Q: The target is a bacterial esterase: MGGNKWFGSVAHVYHHLQPEDEKRAAIFCQNYGEAGAIDFFGPKLGLPPAISGHQNYFLWGPGDWTGEVVLILDSSDDHERELFASVEDLGQVVSSPLAMPFERRNHIYLCRDLKISVQELWPRLKKWL

The starting minibinder is: HDLDDEDEEELLERAVEIFMSGFERMERIKAKYLDEDDEDEEREFSDKSFSALFYLASQALDGKITVEEAEEKMDKYLDNLEKNLARR

Structure prediction before any mutation:
């Protein structure tokens, strides 16, 4: 179970970002278990806090994220291309065990320049399940 | 490559793996026994269980117990959790 696991892959990708991107990047997780893993284990690898629309993470909000740069785990970039001016596929990963088989979130996307404000986006991300 | 760096990375990934595995099982228990329409109950259950799973995984990461011991303790925790919910 080598270095292509989702958590290690996110850490690797984050630290290979250009410095200007790294300063602005958020790590968006679609599931609060993934967000928790980033928050609890990520500091050992210098990762920033996760943001998510799921469970308590929605209530905690987007923090300092400006919408300029975000890493997202997803199965395709269709939604990201609708929301961001630029989307780059940074590679495949082993999906987290919390993803349903149909939801295989096995790519890391670098997304730049959210087309709408973070304040407009955030309510649309709310997810309780 | 550097053995110490690889050992630390591998331990971290194993800690994340056992945490995510325990979390997946916790989610299945939640789905089986809790009313999905009672958001307060689900949130309270998740907050408590999440903290317990993180604690066990972090003990393995800190070298206080082995990864195998953390998995066993996590399974025991989840077994008891499920047993208690099944009796309600």
């Amino acid at each position: 179970m080598g270095g292509n696991k989702w958590f290690g892959s996110v850490a690797h990708v984050y630290h290979h970002l250009q410095p200007e991107d790294e300063k602005r990047a958020a790590i968006f997780c679609q599931n609060y278990g993934e967000a928790g893993a980033i928050d609890f284990f990520g500091p050992k690898l210098g990762l920033p806090p996760a943001i998510s629309g799921h469970q308590n993470y929605f209530l905690w909000g987007p923090g300092d994220w400006t919408g300029e740069v975000v890493l997202i785990l997803d199965s395709s970039d269709d939604h990201e291309r609708e929301l961001f001016a630029s989307v780059e596929d940074l590679g495949q990963v082993v999906s987290s065990p919390l993803a349903m088989p149909f939801e295989r979130r096995n790519h890391i996307y670098l997304c730049r320049d959210l087309k709408i404000s973070v304040q407009e986006l955030w309510p649309r991300l709310k997810k309780w399940l | 490559h550097d053995l110490d760096d690889e050992d630390e990375e591998e331990l971290l990934e194993r800690a994340v793996e056992i945490f995510m595995s325990g979390f997946e099982r916790m989610e299945r228990i939640k789905a089986k026994y809790l009313d999905e329409d009672d958001e307060d109950e689900e949130r309270e259950f998740s907050d408590k269980s999440f903290s317990a799973l993180f604690y066990l995984a972090s003990q393995a990461l800190d070298g206080k117990i082995t990864v195998e011991e953390a998995e066993e303790k996590m399974d025991k925790y989840l077994d008891n959790l499920e047993k208690n919910l099944a009796r309600r």

A: Nothing here is measured in an assay; all structures and effects on binding are a model's predictions.

Q: What does E13Y do in the binder's first helix?

A: It is predicted to improve binding. E13 only grazes the target's M1, K5 and G8, whereas tyrosine rests against N4, F7 and G8, so the ring plausibly adds buried surface. This mutant becomes the reference.

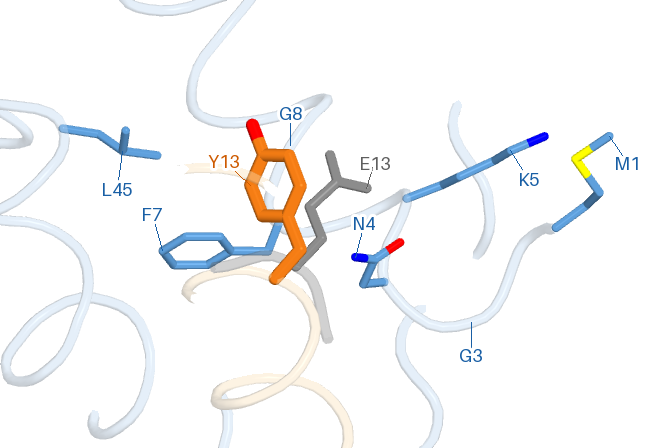
E13Y near the target's N4, F7 and G8, with the old side chain gray, the new one orange and target residues blue. The close-ups each come from a single predicted structure, whose polar contacts are dashed; the description keeps to bonds found in a majority of the models.

Q: And S58G, in the second helix?

A: This is computed to be favorable, and it is kept. Serine brushes the target's F41, and glycine brushes F40. Elsewhere, the binder's E39 regains contact with the target's W128. Such small changes do not explain the gain.

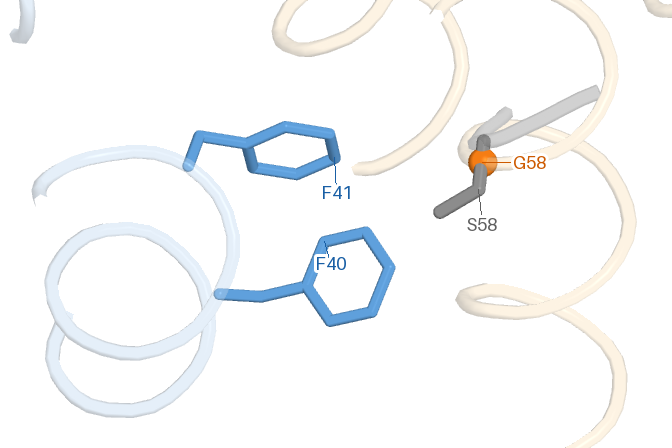
S58G beside the target's F40 and F41.

Q: How does E17D/L61H/E71N compare?

A: Predicted binding is reduced, so the reference stays. In the first helix, D17 gains a hydrogen bond to the target's N4, which E17 only skims. In the second, L61 lies against the target's F41 and K44, but histidine keeps only K44. Position 71, in the third helix, has no lasting contact either way. Losing leucine against an aromatic ring may be the cost, though no mutation is isolated.

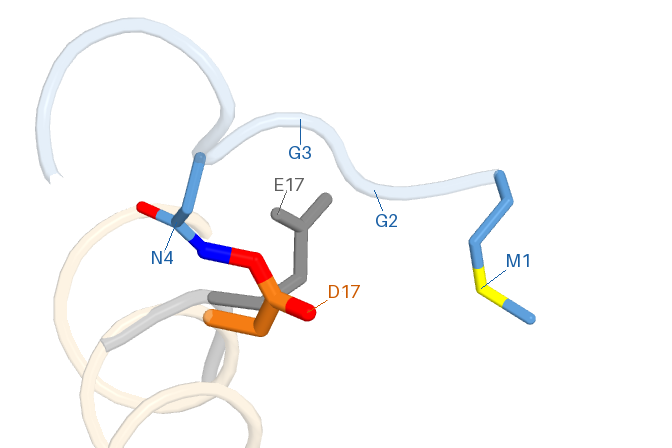
E17D with the target's M1, G2, G3 and N4.

Q: What about E39D/L61V, both in the second helix?

A: A large predicted loss, and neither is kept. The shorter aspartate gives up E39's contact with the target's W128. V61 still touches the target's F41 and K44, but valine has less reach than leucine and suits a helix less well. Either shortening could be responsible.

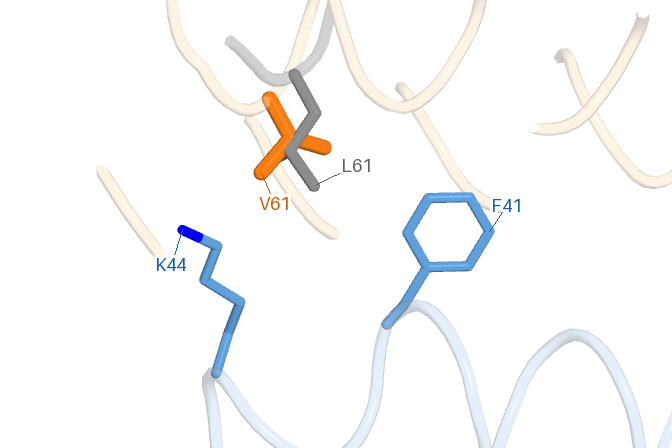
L61V next to the target's F41 and K44.

Q: What happens with L12I/V16L in the first helix?

A: The pair is expected to reduce affinity and is dropped. I12 keeps leucine's partners on the target, F41, K44 and L45, while L16 adds N4 to valine's F7 and F41. Other contacts form, but the binder's F19 leaves the target's A37. Perhaps this hydrophobic patch is sensitive to side-chain shape.

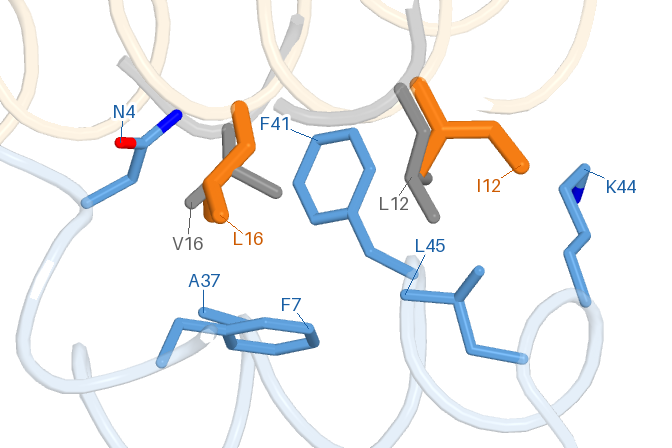
L12I and V16L among the target's N4, F7, F41, K44 and L45.

Q: And F23Y, further along that helix?

A: It is computed to be unfavorable, so F23 stays. Both rings meet the target's Y32 and G33, but only phenylalanine touches L98. Tyrosine gains no partner here, which may leave that nonpolar contact unreplaced.

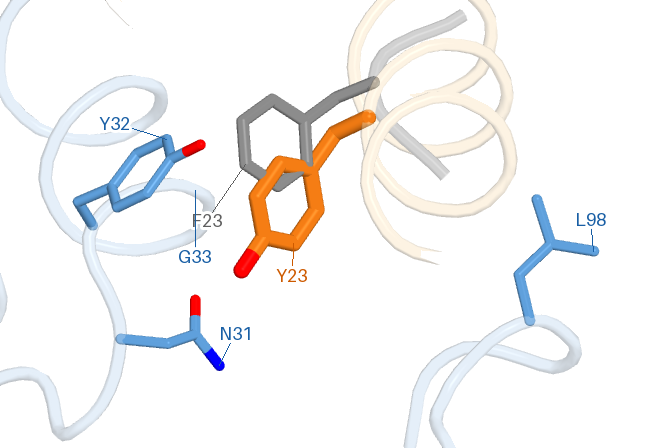
F23Y with the target's N31, Y32, G33 and L98.

Q: What is the result for R14W/L61N?

A: This mutant is predicted to impair binding and is set aside. In the first helix, tryptophan reaches the target's G2, where arginine has no stable partner. N61 keeps the target's F41 but loses K44. A small polar group may cover this patch poorly, although W14 could also contribute.

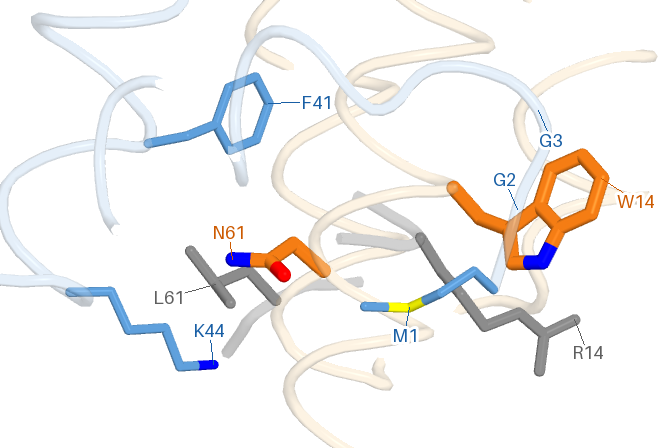
R14W and L61N with the target's G2, F41 and K44.

Q: How about Y13E/F50M/F54L?

A: A predicted gain, and all three carry forward. Restoring glutamate removes Y13's contacts with the target's F7, G8 and L45. In the second helix, M50 keeps only the target's Y32, where phenylalanine also meets G33 and G36. L54 lies against the target's F40 and F41 rather than G36 and F40. Smaller side chains might let that helix settle better, but the contacts do not single out a cause. Tyrosine at 13 is evidently dispensable in this combination.

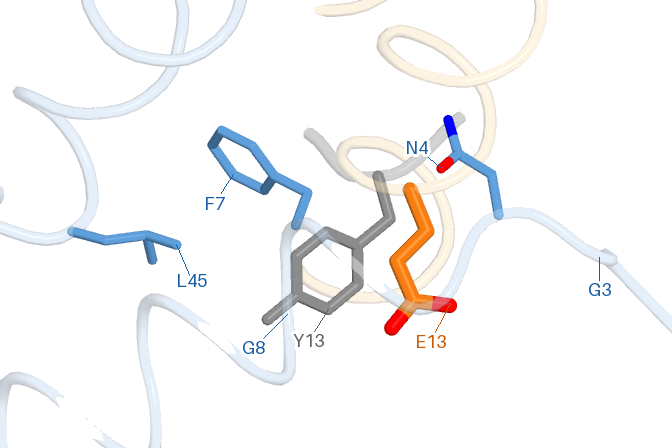
Y13E near the target's F7, G8 and L45.

Q: What does F23Y/L54F do to this reference?

A: Predicted binding is essentially unchanged, and the reference stands. Y23 trades the target's L98 for N31 while keeping Y32 and G33. F54 trades the target's F41 for G36, and the binder's D47 recovers a hydrogen bond to the target's N56. The mutations may be individually neutral or may cancel.

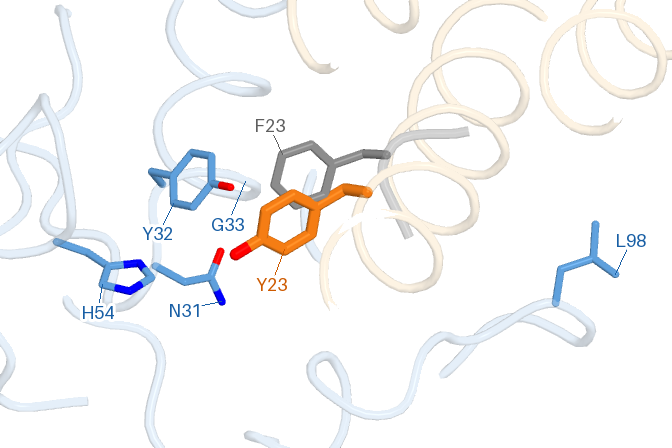
F23Y beside the target's N31, Y32, G33 and L98.

Q: And V16A?

A: Predicted binding is sharply reduced, so valine is retained. Alanine still touches the target's F7 and F41, but with two fewer methyl groups it probably leaves the space by those rings underfilled. Elsewhere, the binder's L61 loses the target's K44. Keeping the same partners need not mean fitting them equally well.

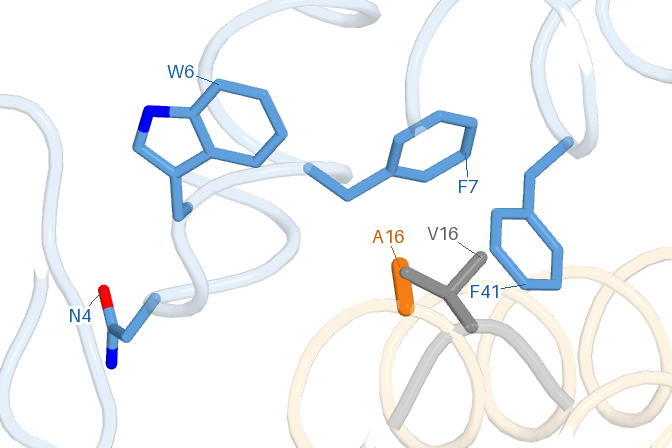
V16A with the target's F7 and F41.

Q: What comes of F23L?

A: It is computed to be roughly neutral and is not adopted. Leucine meets the same target residues as phenylalanine, Y32, G33 and L98, suggesting that a ring is not essential. The binder's K30 and S46 lose hydrogen bonds to the target's Y32, while its E39 gains a salt bridge to the target's K126.

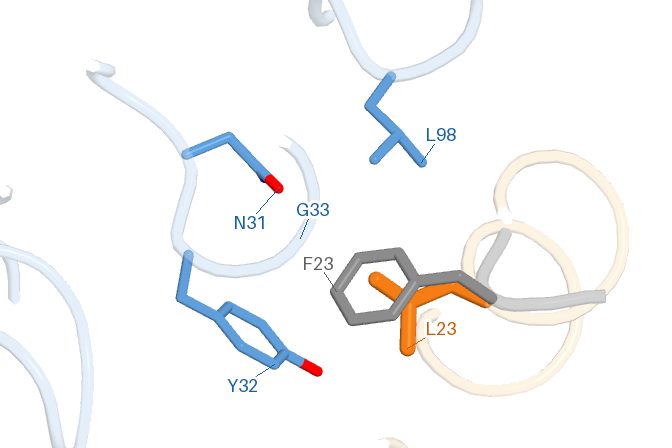
F23L against the target's Y32, G33 and L98.

Q: How does E17V/M50L fare?

A: The pair is computed to be unfavorable, leaving the reference as it is. Neither residue at 17 holds a target contact, and L50 touches the target's Y32 just as methionine does. The contacts offer no explanation, though branched leucine may adapt less readily than flexible methionine.

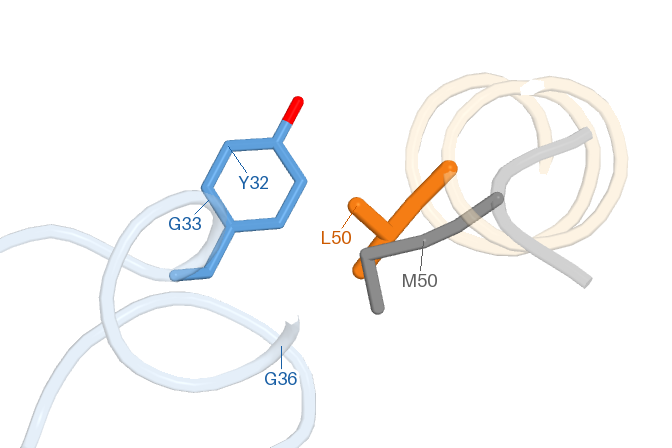
M50L near the target's Y32, G33 and G36.

Q: What about F23Y/E42Q?

A: This is expected to enhance affinity and becomes the reference. Y23 again swaps the target's L98 for N31. In the second helix, E42 only grazes the target's Q55, whereas neutral glutamine rests on L129. The binder's F19 and M20 gain the target's G33, although its E27 and K30 lose hydrogen bonds to the target's Y32. Since F23Y brings no predicted gain in earlier mutants, Q42 or the pairing is the likelier source.

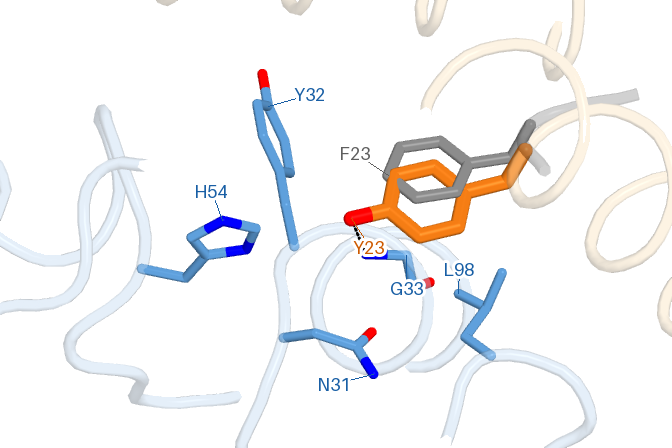
F23Y with the target's N31, Y32, G33 and L98.

Q: And E39F/R43M, in the second helix?

A: Predicted binding is improved, and both are kept. F39 gives up glutamate's salt bridge to the target's K126, but retains W128 and adds L59. M43 keeps arginine's partners on the target, N56 and L59, and adds Q55. The binder's M26 and E27 also engage the target's Y32. Nonpolar side chains plausibly suit the L59 and W128 surface better than charged ones, though their shares cannot be separated.

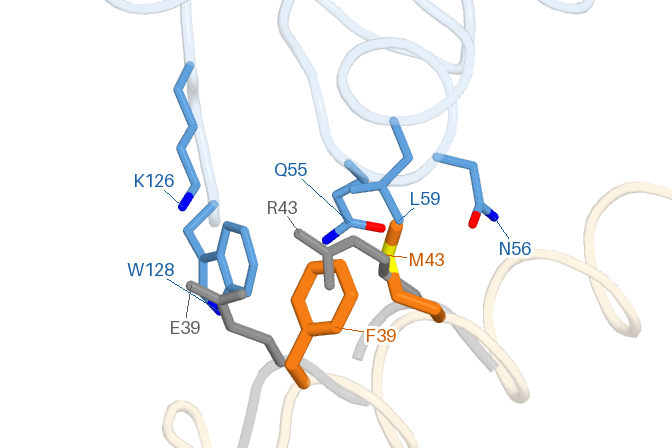
E39F and R43M among the target's Q55, N56, L59, K126 and W128.

Q: What does M43K do?

A: It is predicted to impair binding, so methionine stays. Lysine keeps the target's N56 but loses Q55 and L59. The two side chains are similar in length, so the likely trouble is a charge that is costly to bury beside a leucine.

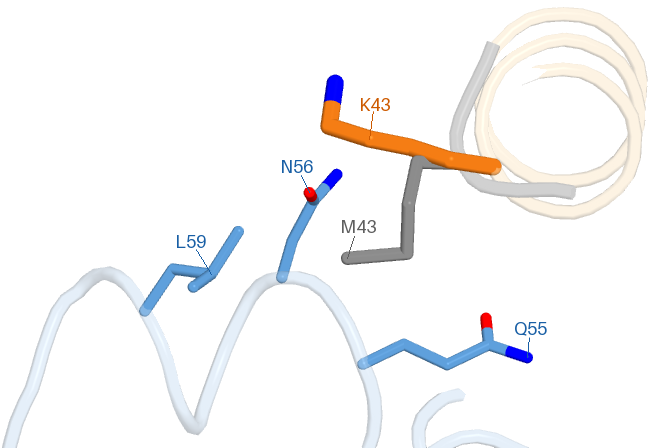
M43K beside the target's Q55, N56 and L59.

Q: What happens with E13D/Y23R/E27M, all in the first helix?

A: The mutant is computed to be strongly unfavorable and is discarded. The model cannot place it reliably on the target, so its contacts are unknown. In the reference, E13 touches the target's K5 and hydrogen-bonds to the backbone of G8. Y23 covers the target's N31, Y32 and G33, and E27 hydrogen-bonds to Y32. Shortening the first, charging the second and removing the third's carboxylate could each do harm.

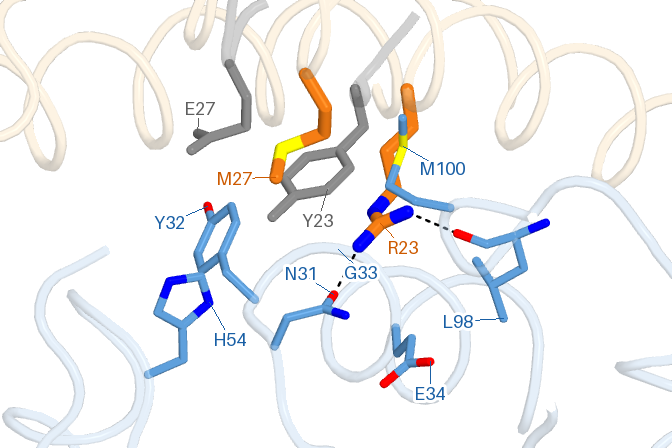
Y23R and E27M near the target's N31, Y32, G33 and E34.

Q: Which design is best overall?

A: The reference established by E39F/R43M, which differs from the start by F23Y/E39F/E42Q/R43M/F50M/F54L/S58G. Its interface is confidently modelled, and its predicted binding is greatly improved over the start.

Its sequence is: HDLDDEDEEELLERAVEIFMSGYERMERIKAKYLDEDDFDEQMEFSDKSMSALLYLAGQALDGKITVEEAEEKMDKYLDNLEKNLARR

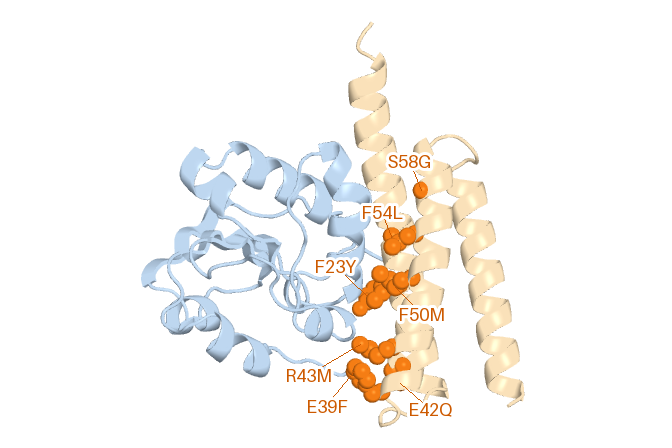
The whole final complex, with the target pale blue, the binder pale orange and side chains that differ from the start as orange spheres.

Q: What does this target want from a binder?

A: The predictions favor well-fitted nonpolar side chains over the target's F7, F40, F41 and L45, supplied by the binder's L12, V16, L54, A57 and L61. Valine at 16 has the clearest support, since alanine alone brings a large predicted loss. Every mutant replacing L61 also does worse, though always with other mutations present.

Around the target's Y32 and G33, the favored design places F19, M20, Y23, M26 and M50, with the binder's E27, K30 and S46 hydrogen-bonding to the target's tyrosine. Position 23 accepts phenylalanine or leucine, while the effect of tyrosine depends on context. At the target's Q55, L59 and W128, the predictions favor large uncharged side chains, the binder's F39 and M43.

They argue against shrinking binder position 16 or putting lysine at 43. Less certainly, they disfavor reshaping 12 and 16 together, shortening 39, making 61 polar, and changing 13, 23 and 27 together to aspartate, arginine and methionine.